Editing an antibody against a Trp-rich bacterial protein

The target was a TIGR02450 family Trp-rich protein from Gammaproteobacteria.

Target sequence: MHQINPNKLLLSKWTSTSPQYKEKHFIVTKLIRDEEETVIECVLEAVINKNQHTTPWQVLKSSDNWQQGWK

Starting antibody Fv, each chain numbered sequentially: VH: QVQLQQSGADLVRPGASVKLSCTASGFTITNYDMHWVKQRPEQGLEWIGRIVPGSGDTKYAPKFQDKATLTADTSSNTAYLQLSSLTSEDTAVYYCGRGYFITSWGQGTTLTVSS VL: DIVMTQSQKLMSTSVGDRVSITCKASQILGNNLAWYQQKPGQSPKPLIYLADIRYTGVPDRFTGSGSGTDFTLTINNVQSDDLADYFCLQFYNEGLTFGAGTKLELK

Computed backbone of the complex, before any changes:
Amino acid sequence: MHQINPNKLLLSKWTSTSPQYKEKHFIVTKLIRDEEETVIECVLEAVINKNQHTTPWQVLKSSDNWQQGWK
Amino acid sequence: QVQLQQSGADLVRPGASVKLSCTASGFTITNYDMHWVKQRPEQGLEWIGRIVPGSGDTKYAPKFQDKATLTADTSSNTAYLQLSSLTSEDTAVYYCGRGYFITSWGQGTTLTVSS
Amino acid sequence: DIVMTQSQKLMSTSVGDRVSITCKASQILGNNLAWYQQKPGQSPKPLIYLADIRYTGVPDRFTGSGSGTDFTLTINNVQSDDLADYFCLQFYNEGLTFGAGTKLELK
Repeated sequence: MHQINPNKLLLSKWTSTSPQYKEKHFIVTKLIRDEEETVIECVLEAVINKNQHTTPWQVLKSSDNWQQGWK
Repeated sequence: QVQLQQSGADLVRPGASVKLSCTASGFTITNYDMHWVKQRPEQGLEWIGRIVPGSGDTKYAPKFQDKATLTADTSSNTAYLQLSSLTSEDTAVYYCGRGYFITSWGQGTTLTVSS
Repeated sequence: DIVMTQSQKLMSTSVGDRVSITCKASQILGNNLAWYQQKPGQSPKPLIYLADIRYTGVPDRFTGSGSGTDFTLTINNVQSDDLADYFCLQFYNEGLTFGAGTKLELK
């Protein structure tokens, strides 16, 4: 499991270890917070096609599926 | 408050087409994958596909590749499922859902295809 | 396609019991699995995501466990309100696949 500070995710770069549909490299372009300013979701933008996917930020903690950086 | 409001129940004849809608409130669909799911009592839940509304990019389950067309209108914050060449096998409840996986569900639309 | 198997279609239990509902994937998912509850006539309600994280408002008597291919939803101290269908969803890649569901009923 990756150790992640969700408040520092903005503009971070990520690699899917099991890419689908040519979407391998991503940038976090937005953080979504609750009423208490806790980060709950992030927007992953695929580099190749600019598709935006909003997910609970905890998805990135899975080192089986995600690597930090563009690898 | 996040909500997905789906269009009302519909009764249609075989061979026709139908367009089901899913209007979001409390968020903008542009940043979320929007999914459609079919439910029949004996076949359970079947994923139809998803659209990325910002780009219009779609992915379909192979079973639905020639049956379903997903579109979205970001200006009205609405996702659509069009089903063509309807048969009795298309009688089901259809759900929309949002997110990388489905984190919120619409209330469902009952479609009945009857001669 | 990733096949999700819930081998038990129907489980009978009593109030206060502990119930375990299983879900098995045809390939390794890591923790890319979610659990849903569905009561008759209602849309699915999210319970658990990333195999073991509860959604806000879900009672802590619902717990998720497992990784890889074998996953379990455990309901401790079953309540009458827990009568429902329970199914898993994989989201390892873009295509989503559901388990066929397990119906929980009271004896």

All structures and binding outcomes described here were computed rather than measured.

1. The first round combined H:N31S, H:G54R and L:E94D (H: and L: mark the antibody chains; target residues have no prefix). H:Asn31 had hydrogen-bonded to Thr54, H:Gly54 had no stable contact, and L:Glu94 lay against Gln20, near the like-charged Glu23. Together the edits were expected to enhance affinity, and the variant became the parent sequence. H:Ser31 kept the Thr54 bonds and touched Val43 and Gln52. H:Arg54 formed a salt bridge with Glu45 and a hydrogen bond to the Lys50 backbone, while the shorter L:Asp94 avoided Glu23. Better charge matching probably contributed.

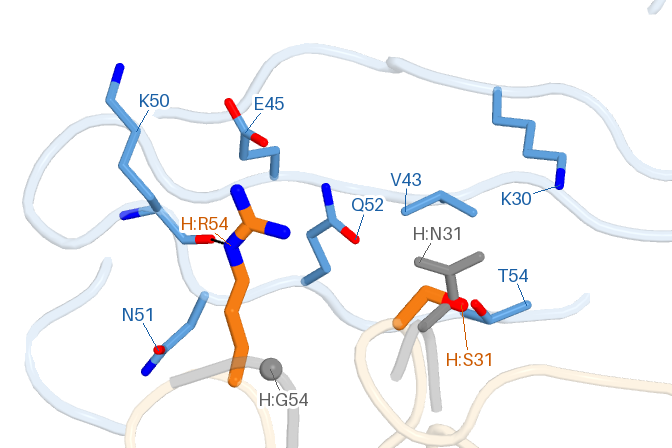
H:N31S and H:G54R near Glu45, Lys50 and Thr54, with old side chains gray, new ones orange and target residues blue. Here and below, any dashes link polar atoms that lie close in one sampled model; a bond that most other predictions lack is treated as absent in the text.

2. H:Y32T replaced a CDR-H1 ring that rested on Thr54. The calculation favored this edit, and it was carried forward. Threonine only grazed the target, but H:Arg98 gained a salt bridge with Glu41, H:Thr103 hydrogen-bonded to the same glutamate, and H:Tyr100 met His53. Removing the ring apparently made room for neighboring residues.

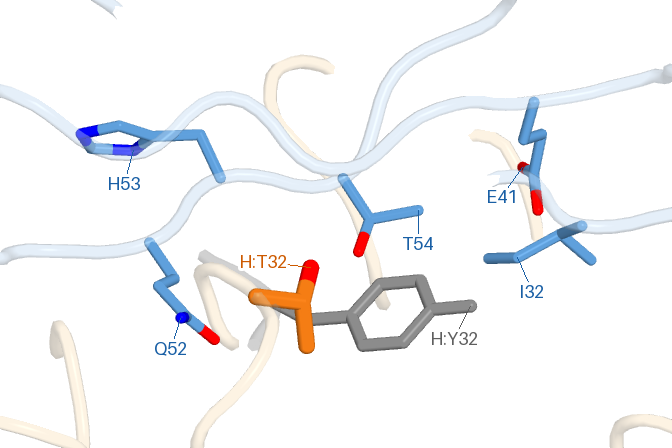
H:Y32T beside Glu41, His53 and Thr54.

3. H:D33Y, H:R98Y and H:G99R were tested together. H:Asp33 had hydrogen-bonded to His53, H:Arg98 had paired with Glu41, and H:Gly99 had brushed Thr54. The set was strongly disfavored by the calculation. No reliable binding arrangement emerged, so the loss of polar partners and crowding remained only possible explanations.

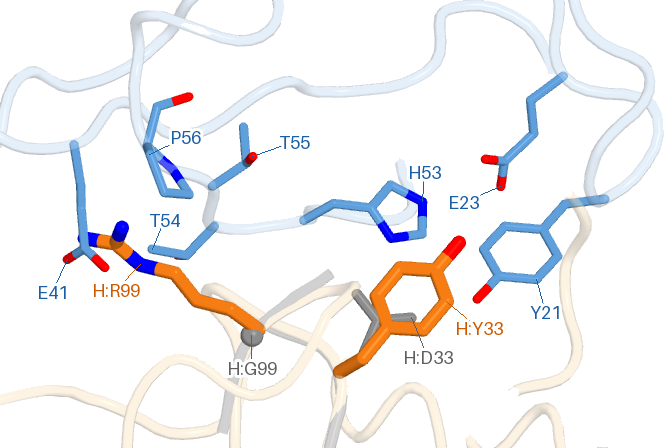
H:G99R and H:D33Y, overlaid on the earlier design's pose, near Glu41, His53 and Thr54.

4. L:I53L changed a CDR-L2 residue lying against Gln58, and L:G95P changed a CDR-L3 residue with no lasting contact. The pair was expected to enhance affinity and entered the parent sequence. Leucine still met Gln58, and proline stayed off the target. H:Lys59 gained contact with Tyr21 and H:Thr32 with Thr54, although H:Thr103 lost its bond to Glu41. Proline may have stiffened the loop, but neither edit was tested alone.

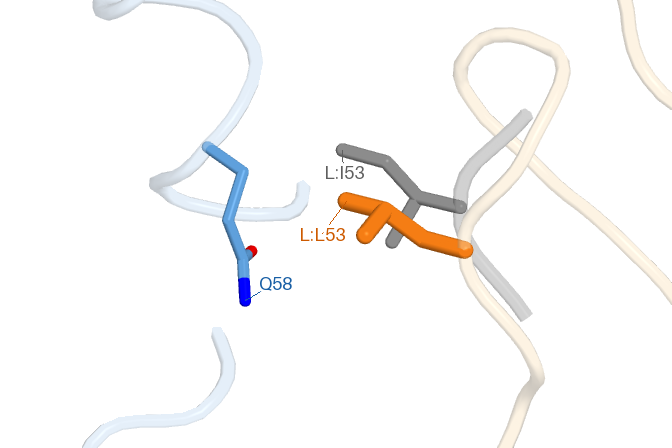
L:I53L beside Gln58.

5. H:T32Y and H:R54G altered the threonine on Thr54 and the arginine paired with Glu45. The calculation disfavored the combination. Tyrosine still touched Thr54, but glycine contacted nothing and the antibody shifted on the target. The H:Arg98 bridge to Glu41 and the H:Tyr100 backbone bond to Thr54 also disappeared. Losing both salt bridges was a plausible cause.

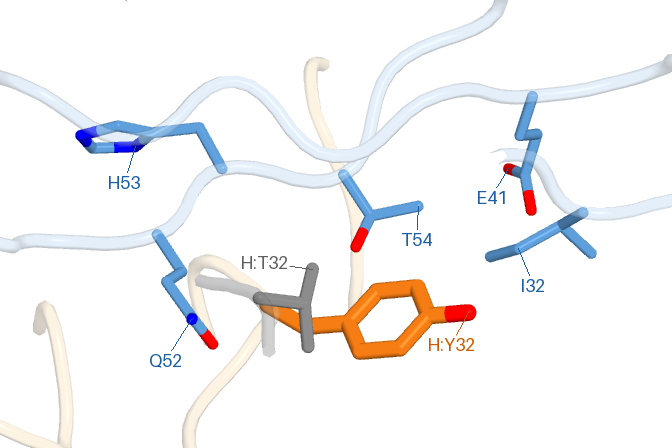
H:T32Y among Glu41, His53 and Thr54.

6. H:T32S was paired with H:V52N, at positions that had touched Thr54 and Asn51, respectively. These edits were expected to reduce affinity. Serine made only glancing contacts, while asparagine stayed against Asn51 and bonded to the Gln52 backbone. L:Asp94 lost a backbone hydrogen bond to Gln20 and its packing against Tyr21. The added bond evidently did not offset the losses.

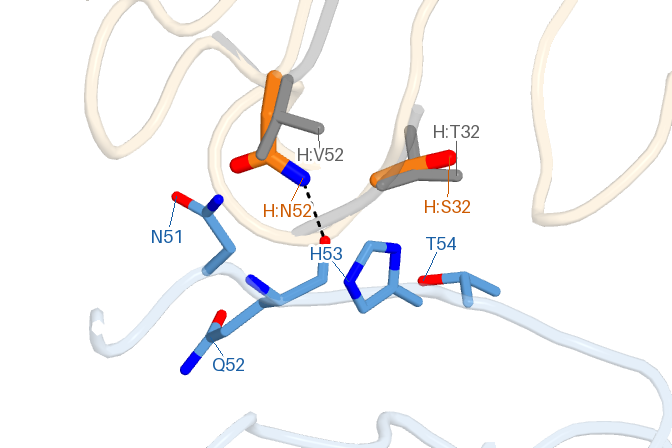
H:V52N and H:T32S near Asn51, Gln52 and Thr54.

7. H:T32Y was made alone, again replacing the threonine against Thr54. It was disfavored by the calculation. The ring kept that contact, but the H:Arg98 bridge and the H:Tyr100 backbone bond were lost, as in round 5. With round 2, this suggested that bulk here interfered with the approach of CDR-H3.

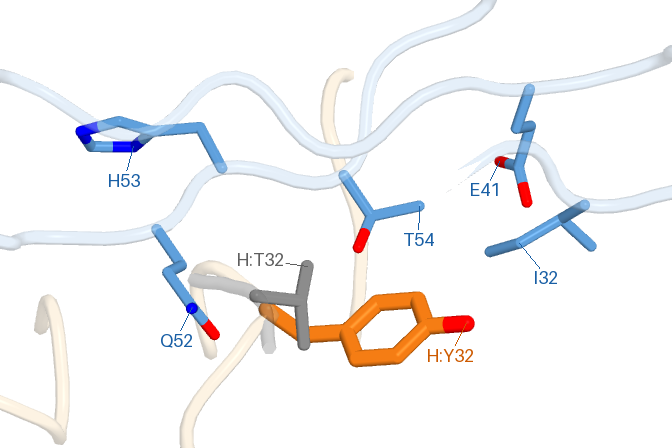
H:T32Y next to Ile32, Glu41 and Thr54.

8. H:S55R replaced a hydrogen-bond partner of Asn51, and L:L50R replaced a leucine lying across Gln58 and Val59. The double edit was expected to reduce affinity. H:Arg55 touched Asn49 instead of bonding to Asn51, and L:Arg50 retained only Val59. Neither found an acidic partner, so the added charges probably offered little in return.

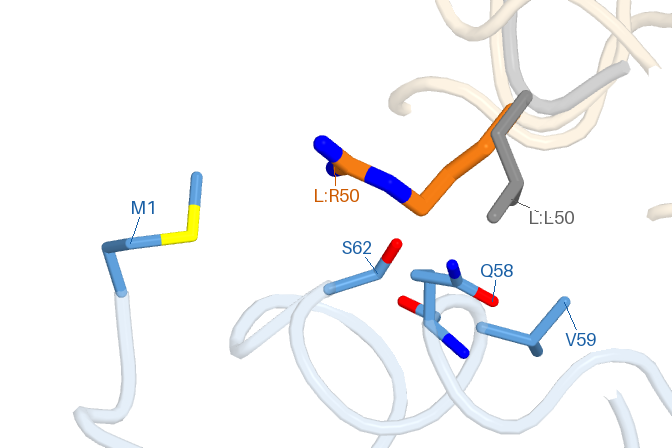
L:L50R near Gln58, Val59 and Ser62.

9. H:T103P and L:L53A changed residues resting on Pro56 and Gln58, respectively. The calculation disfavored this variant. Proline left Pro56 and only skimmed Glu41, while alanine no longer reached the target. Thinner packing around the start of the target's short helix was a likely cost.

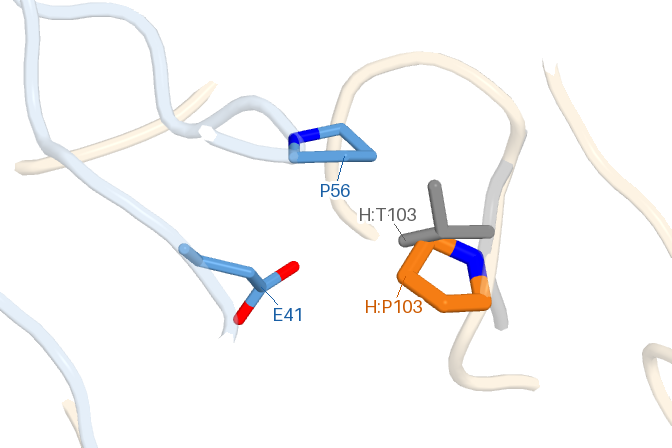
H:T103P with Glu41 and Pro56.

10. H:V52P replaced the CDR-H2 valine against Asn51. This single edit was expected to reduce affinity sharply. Proline still touched Asn51, but H:Asp57 lost its hydrogen bond to that residue, and L:Asp94 lost contacts with Gln20 and Tyr21. The constrained proline backbone may have reshaped the loop.

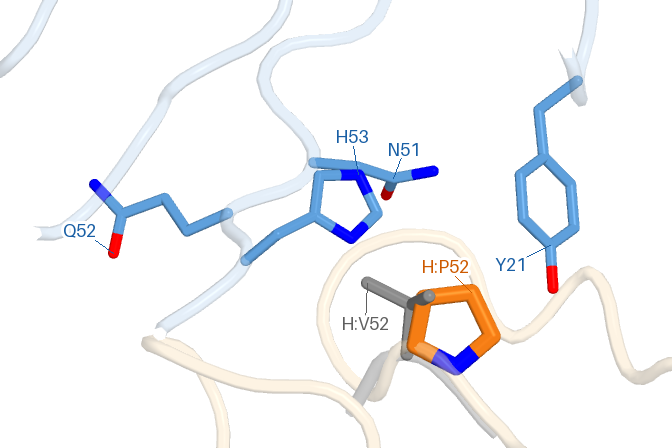
H:V52P near Tyr21, Asn51 and His53.

11. H:S55P and H:D57E altered two hydrogen-bond partners of Asn51. The pair was heavily disfavored by the calculation. Proline, lacking a hydroxyl, scarcely met Asn51, and the longer glutamate kept its bond but came close to Glu23. H:Arg54 also lost its hold on Lys50 and Gln52. Charge repulsion and loop distortion could both have contributed.

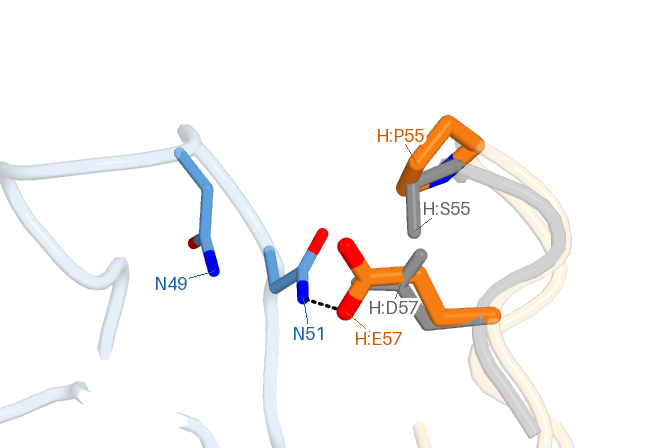
H:D57E and H:S55P beside Asn49 and Asn51.

12. This round combined H:S31T, H:Y100H and L:L50W. H:Ser31 and H:Tyr100 had both bonded to Thr54, the tyrosine also lay against His53 and Thr55, and L:Leu50 covered Gln58 and Val59. The edits were expected to reduce affinity greatly. The Thr54 bonds survived and H:Thr31 reached Val43, but histidine lost His53 and tryptophan exchanged Gln58 for Ser62. Side-chain fit therefore seemed to matter even with the backbone pairing intact.

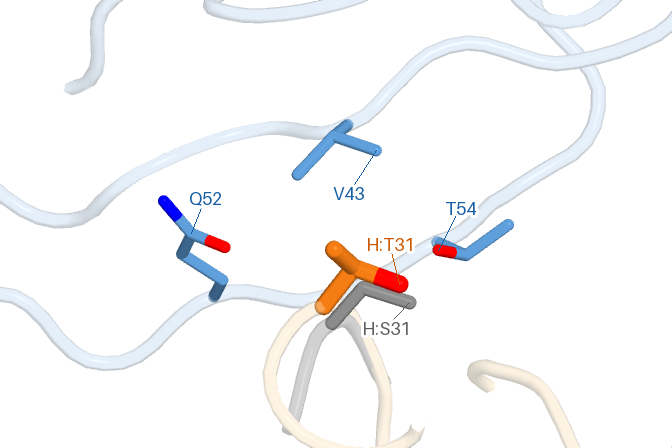
H:S31T near Val43, Gln52 and Thr54.

13. H:S31N, H:T32Y and H:R54G changed two residues contacting Thr54 and the partner of Glu45. The calculation strongly disfavored them. Asparagine kept the Thr54 bonds, but both salt bridges vanished and H:Asp57 approached Glu23. The setback exceeded that of round 5, which differed only in retaining H:Ser31. Serine thus appeared preferable in this background, although its own contacts did not explain why.

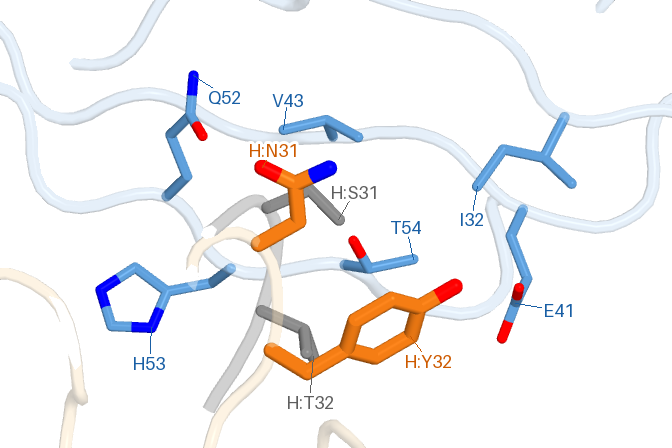
H:S31N and H:T32Y near Glu41, Val43 and Thr54.

14. H:V52T put a hydroxyl in place of one methyl group of the valine touching Asn51. It was expected to reduce affinity. Threonine kept that contact, but H:Lys59 and L:Asp94 lost their packing against Tyr21, and the backbone bond to Gln20 broke. Since asparagine and proline had also retained Asn51, valine's advantage probably lay in positioning its surroundings.

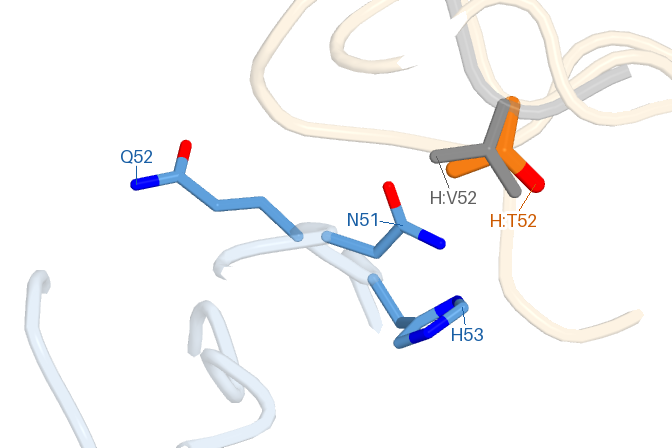
H:V52T beside Asn51, Gln52 and His53.

15. H:R98D reversed the charge of the residue paired with Glu41. The edit was strongly disfavored by the calculation. Aspartate made no stable target contact, H:Thr32 left Thr54, and L:Asp94 lost its bonds to Gln20 and Tyr21. A short acidic side chain could not replace the salt bridge, which appeared to be an important anchor.

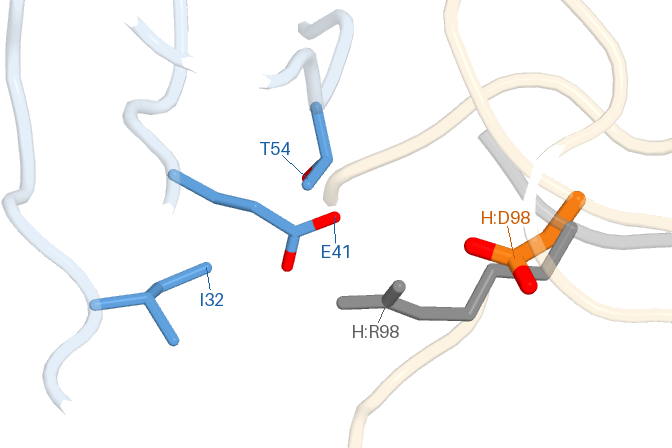
H:R98D near Ile32, Glu41 and Thr54.

The best design was the parent sequence from round 4, carrying H:N31S, H:Y32T, H:G54R, L:I53L, L:E94D and L:G95P. Its predicted affinity was far better than that of the starting antibody.

Final sequence: VH: QVQLQQSGADLVRPGASVKLSCTASGFTITSTDMHWVKQRPEQGLEWIGRIVPRSGDTKYAPKFQDKATLTADTSSNTAYLQLSSLTSEDTAVYYCGRGYFITSWGQGTTLTVSS VL: DIVMTQSQKLMSTSVGDRVSITCKASQILGNNLAWYQQKPGQSPKPLIYLADLRYTGVPDRFTGSGSGTDFTLTINNVQSDDLADYFCLQFYNDPLTFGAGTKLELK

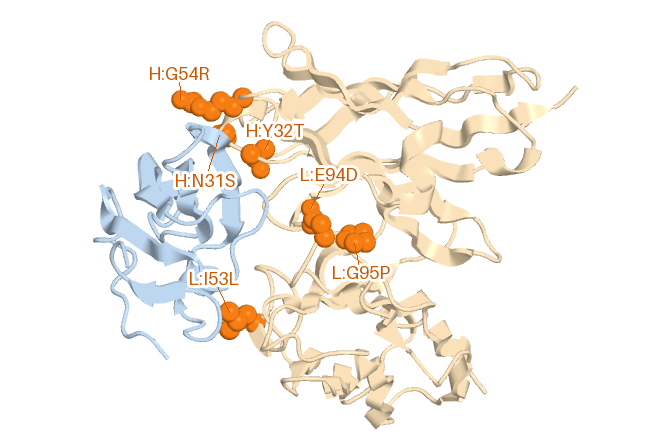
The final complex, with the target pale blue, the antibody pale orange and side chains that differ from the start as orange spheres.

Overall, the predictions favored an antibody that paired with the target's strand around Thr54 through the backbones of H:Ser31 and H:Tyr100, and met Glu41 and Glu45 with H:Arg98 and H:Arg54. They favored a compact threonine at H:32, valine at H:52, and short polar side chains at H:33, H:55 and H:57 to bond with His53 and Asn51. Aromatic H:Tyr100, H:Phe101 and L:Tyr49, with leucines at L:50 and L:53, covered the stretch from Thr55 to Val59, while L:Asp94 held Gln20 and Tyr21. The disfavored designs suggested avoiding a bulky ring at H:32, an acid at H:98, proline in CDR-H2, long acidic side chains near Glu23, and large or charged replacements at L:50, though the last two were tested only alongside other edits.